# Fitting a helical minibinder to nuclear transport factor 2

A protein surface that mixes greasy and charged side chains poses a chemical dilemma. Covering the hydrophobic groups is favorable, but taking water away from their charged neighbors is costly unless they get new partners. This site on nuclear transport factor 2 from Dictyostelium discoideum has that mixture, with leucines and aromatic rings among glutamates and lysines.

The target sequence: MQSVDPQVVGVGKQFVEHYYGIFDSNRAGLTQIYQQQTTLTWEGKFLSGADAIVKHIVELPFQQTNRKINSIDCQQTYQPGIMITVTGTLIIDGEAKNQLKFVQVFNLASNNGSFLLINDFFRLVLD

The starting binder, 69 residues long: MSSPARREYQAKRRRLNPAAQRYMIQALQAPDDPRDRARIRHGLREVMRALKRGRPADLDAAIRLVDRD

All structures and outcomes here were computed, and none was measured in an experiment. A script chose the swaps, and each mutant was built from and compared with the parent, meaning the best design up to that point.

At the start, binder helix 1 laid M24, I25, A27 and L28 against mostly hydrophobic target residues. The binder's loop supplied a salt bridge, and helix 2 added contacts through R41 and M48.

## 1. M24→A

The first swap shortened a helix 1 methionine that lay against the target's I92, E95 and N98. Predicted affinity was higher, and the mutant became the parent.

Alanine kept only the I92 contact, but helix 2 gained: binder L44 met the target's F62 and I92, and binder R41 hydrogen-bonded to the target backbone at E59. Removing bulk may have let that helix settle closer.

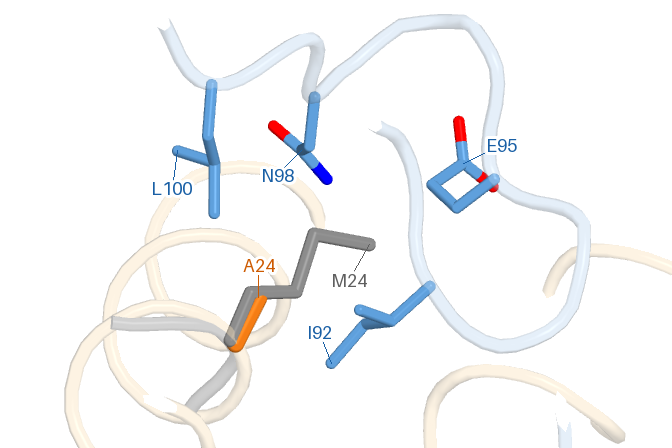
M24→A, with the old side chain in gray, the new one in orange, and target residues I92, E95, N98 and L100 in blue. These views use one predicted model apiece and draw its polar contacts as dashes; the text counts only contacts that most of the models share.

## 2. A27→Y

Binder A27, which rested on the target's P61 from helix 1, became tyrosine. This was predicted to weaken binding greatly, and the parent stayed.

The mutant could not be placed reliably on the target, so there were no contacts to interpret. The ring may simply have had no room.

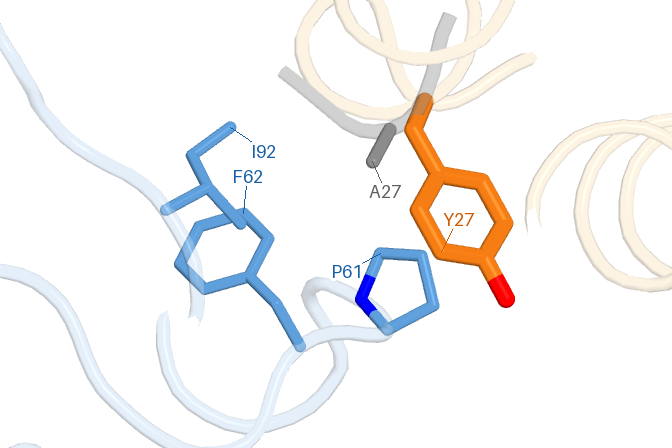
A27→Y, shown with target residues P61, F62 and I92.

## 3. Q21→R

Arginine replaced a helix 1 glutamine that touched the target's N98. The mutant was probably inferior by the score and was set aside.

R21 formed salt bridges with the target's D93 and E95, but the binder shifted. Its I25 lost the target's L100 and L126, its A27 lost P61, and its R14 approached the target's like-charged K97. The new ion pairs may not have repaid the lost hydrophobic packing.

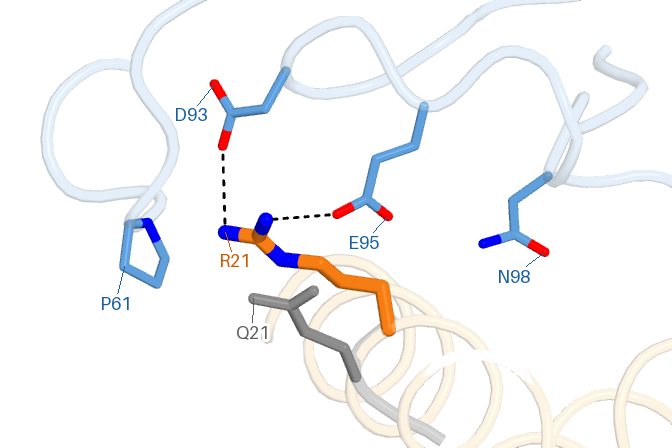
Q21→R, with the old binder overlaid on the new pose, near target residues P61, D93, E95 and N98.

## 4. L44→H

On helix 2, L44 contacted the target's F62 and I92 before this swap to histidine. Predicted affinity hardly moved, so leucine was retained.

Histidine held on to I92 alone. Binder R37 gained contact with the target's P61, while binder R41 lost its hydrogen bond to E59. These changes may have roughly cancelled.

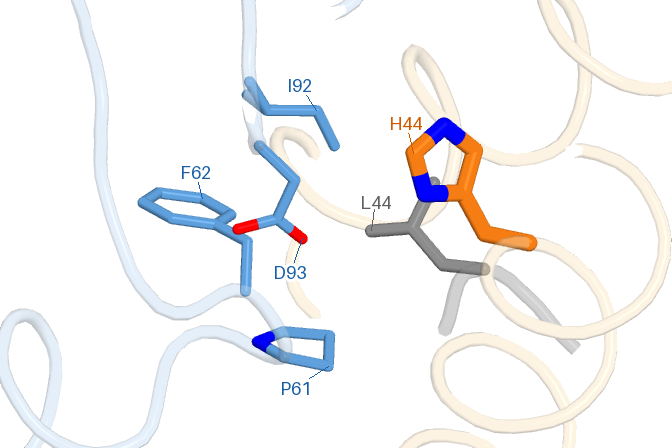
L44→H beside target residues P61, F62, I92 and D93.

## 5. R37→H

Histidine next replaced R37, a helix 2 residue that only grazed the target's E59 and P61. The score was about level with the parent's, and the swap was not kept.

H37 lay against P61 and hydrogen-bonded to the E59 backbone, and binder K52 bonded to the target backbone at D93. The extra bonds brought no evident benefit, perhaps because they replaced similar bonds to water.

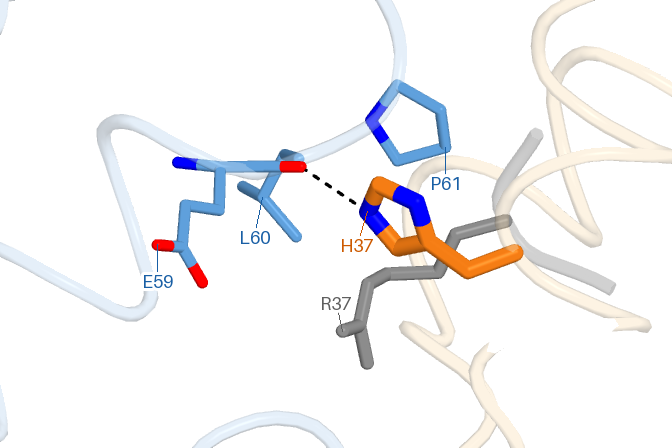
R37→H with target residues E59, L60 and P61.

## 6. R41→N

This swap put asparagine in place of a helix 2 arginine that touched the target's P61 and hydrogen-bonded to its backbone at E59 and L60. Predicted affinity was lower, and arginine stayed.

N41 still touched P61 but made neither bond, and binder L28 and L44 both lost the target's I92. Asparagine was probably too short to stand in for arginine. The E59 bond alone is an unlikely explanation, since mutant 4 lost it without a penalty.

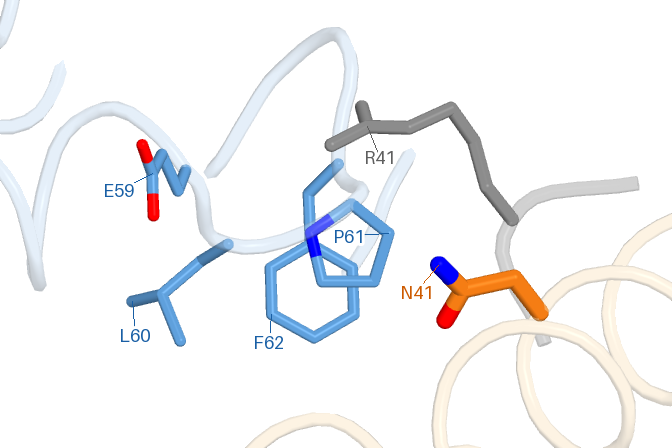
R41→N next to target residues E59, L60, P61 and F62.

## 7. A30→W

In the binder's loop, A30 only brushed the target's H56 and L60. Swapping it for tryptophan was predicted to strengthen binding greatly, making this the new parent.

W30 spread across the target's H56, L60 and P61 and hydrogen-bonded to its E59 backbone. An indole offers both a broad nonpolar face and a hydrogen-bond donor, which likely suited this patch of side chains and accessible backbone. That apparently outweighed the loss of binder L28's contacts with the target's L90 and I92, and of binder R41's bond to E59.

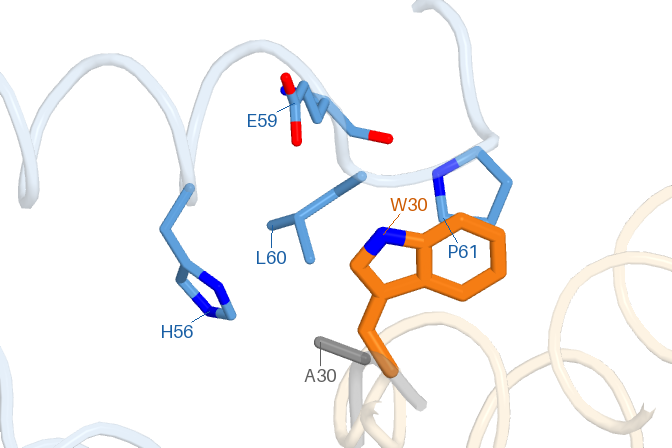
A30→W with target residues H56, E59, L60 and P61.

## 8. D32→Q

Loop residue D32, which formed a salt bridge with the target's K45, became neutral glutamine. Predicted binding was essentially unchanged, and the parent stood.

Q32 still touched K45, with small packing changes elsewhere. The salt bridge seems to have been worth little, as is common when water competes for both charges.

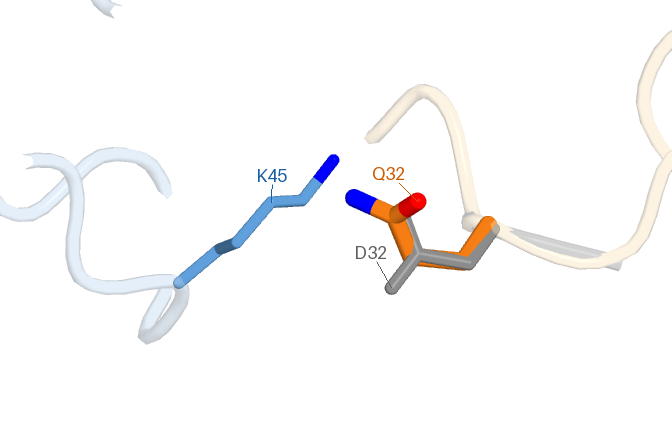
D32→Q and the target's K45.

## 9. Q21→L and R41→V

Two polar binder residues became hydrophobic: Q21, against the target's N98, and R41, against its P61. The pair was predicted to weaken binding and was dropped.

L21 kept N98 and added the target's L100, but V41 scarcely reached P61. Binder W30 also lost its hydrogen bond, and binder A27 and L44 lost the target's F62 and P61, respectively. Shortening residue 41 would fit mutant 6 as a cause, though neither swap was tested alone.

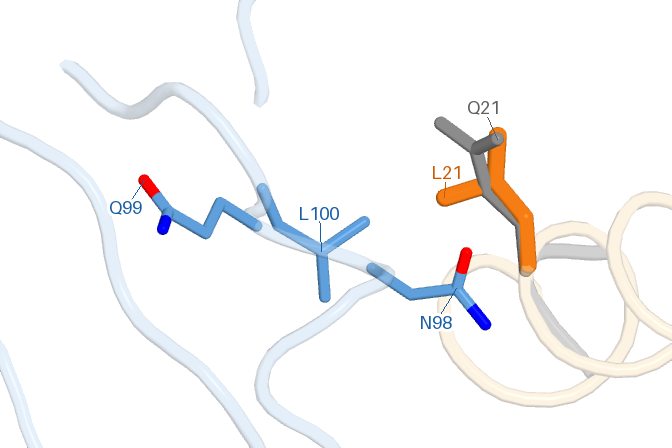
Q21→L near target residues N98, Q99 and L100.

## 10. A20→N and Q21→V

These helix 1 neighbors both faced the target's N98, although A20 made only faint contact. The double mutant was far inferior by the score and was discarded.

No dependable bound arrangement emerged. Asparagine and valine both favor helices less than the residues they replaced, so helix 1 may have suffered, but their effects could not be separated.

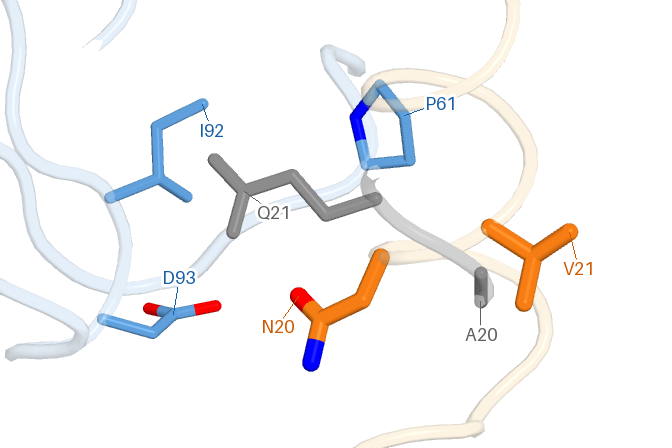
A20→N and Q21→V, with the old binder overlaid on the new pose and target residues P61, I92 and D93 drawn.

## 11. D36→E and M48→P

Both swaps fell in helix 2, where D36 had no consistent target contact and M48 touched the target's I92 and E95. Predicted affinity was slightly higher, and both were carried into the new parent.

E36 likewise found no regular partner, and P48 kept only E95. Binder L28 gained the target's L100, while binder W30 lost H56. These contacts do not explain the small gain, particularly as proline usually strains a helix, and neither swap can claim it alone.

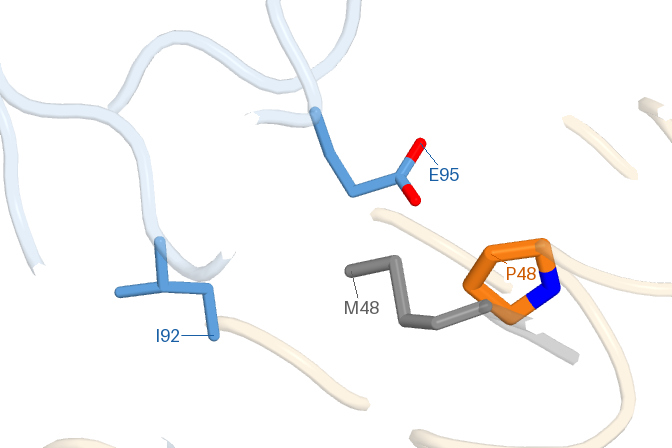
M48→P beside target residues I92 and E95.

## 12. Q21→Y and K52→N

Tyrosine replaced the glutamine facing the target's N98, and asparagine replaced a helix 2 lysine salt-bridged to the target's E95. The mutant roughly tied with the parent by the score and was not adopted.

Y21 touched the target's N98 and L100, and N52 hydrogen-bonded to E95. Added packing may have offset the lost ion pair, or both swaps may have mattered little.

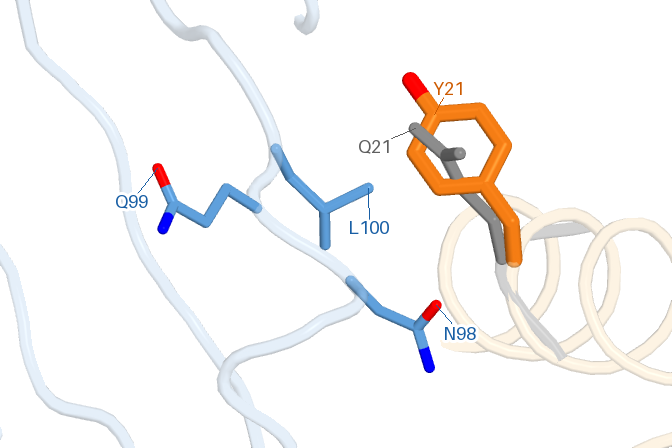
Q21→Y with target residues N98, Q99 and L100.

## 13. P48→Y

The helix 2 proline, in contact with the target's E95, became tyrosine. This left predicted affinity about where it was, and proline remained.

Y48 reached the target's I92, D93 and E95. Binder R13 left the target's K97 for a salt bridge with E95, while binder L28 lost L100. That such different side chains performed alike suggests a tolerant position.

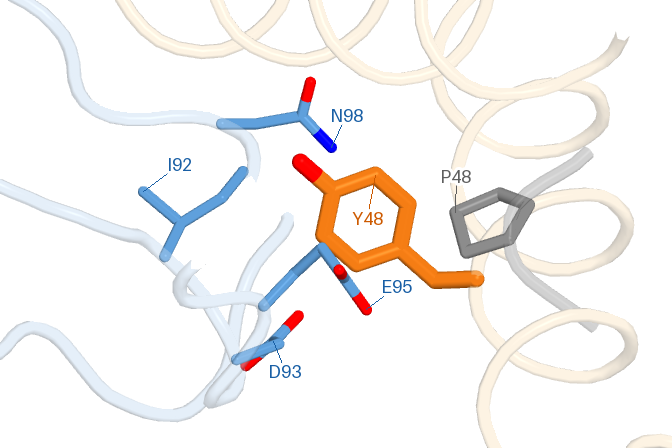
P48→Y among target residues I92, D93, E95 and N98.

## 14. A27→M

Binder A27, by now touching the target's P61 and F62, became methionine. Predicted affinity was far lower, so alanine stayed.

M27 kept both contacts and added the target's I92. However, binder A24 lost I92, and binder L28 gained it while losing F62 and L100. Together with the tyrosine mutant, this suggests that bulk at position 27 disturbed the seating of helix 1.

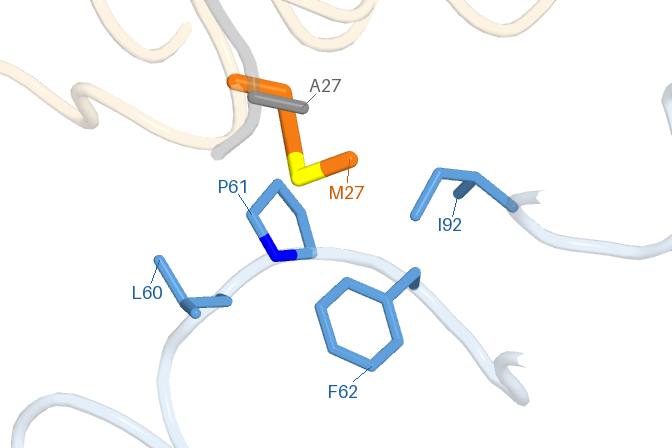
A27→M with target residues L60, P61, F62 and I92.

## 15. W30→A and P48→M

Two binder positions returned to their starting residues. W30 had covered the target's E59, L60 and P61 and bonded to its backbone, while P48 had touched its E95. The reversal was predicted to weaken binding sharply, and the parent was kept.

A30 made only a backbone hydrogen bond to the target's K45, and M48 still touched E95. Losing the indole was the likely main cause, since mutant 7 had isolated a large effect at that position.

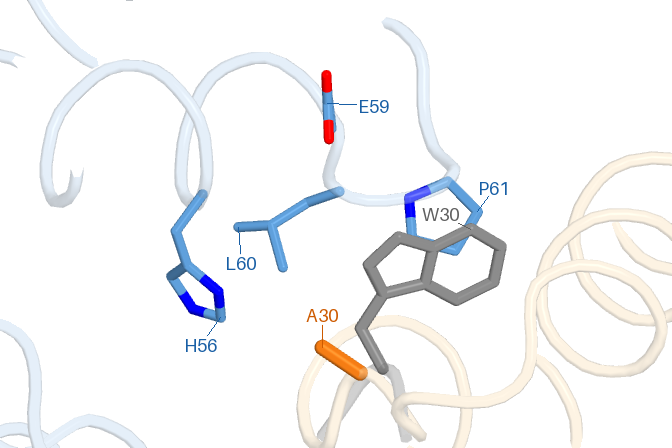
W30→A with target residues H56, E59, L60 and P61.

## What this target wants from a binder

The best design was mutant 11, carrying M24→A, A30→W, D36→E and M48→P. It was far superior to the start by the score, and its interface was modelled with confidence.

Its sequence: MSSPARREYQAKRRRLNPAAQRYAIQALQWPDDPRERARIRHGLREVPRALKRGRPADLDAAIRLVDRD

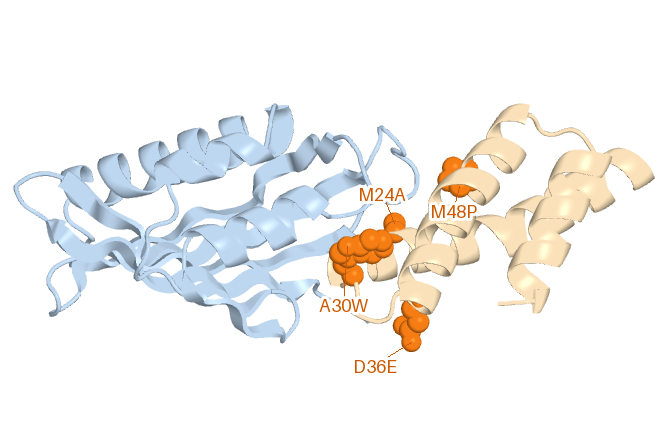
The final complex, with the target in pale blue, the binder in pale orange, and side chains that differ from the start as orange spheres.

The predictions favored a close-fitting hydrophobic face on helix 1, with alanine at 24 against the target's I92 and alanine at 27 against its P61 and F62. Binder I25 and L28 together covered the target's F62, L100, L124 and L126. The L28 backbone and binder Q29 hydrogen-bonded to the target's W42 and E43, respectively. Positions 25, 28 and 29 were never varied, so their importance rests on contacts alone.

The clearest gain came from tryptophan at loop position 30, lying over the target's E59 to P61. On helix 2, the predictions favored keeping a long arginine at 41, while binder positions 32, 37, 44 and 48 each tolerated a substitution.

The predictions argued against bulk at 27, a shorter residue at 41, the asparagine and valine pair at 20 and 21, and probably arginine at 21. Extra salt bridges brought no clear reward. The favored binder was small where helix 1 met the target, and large and aromatic where the loop had surface to cover.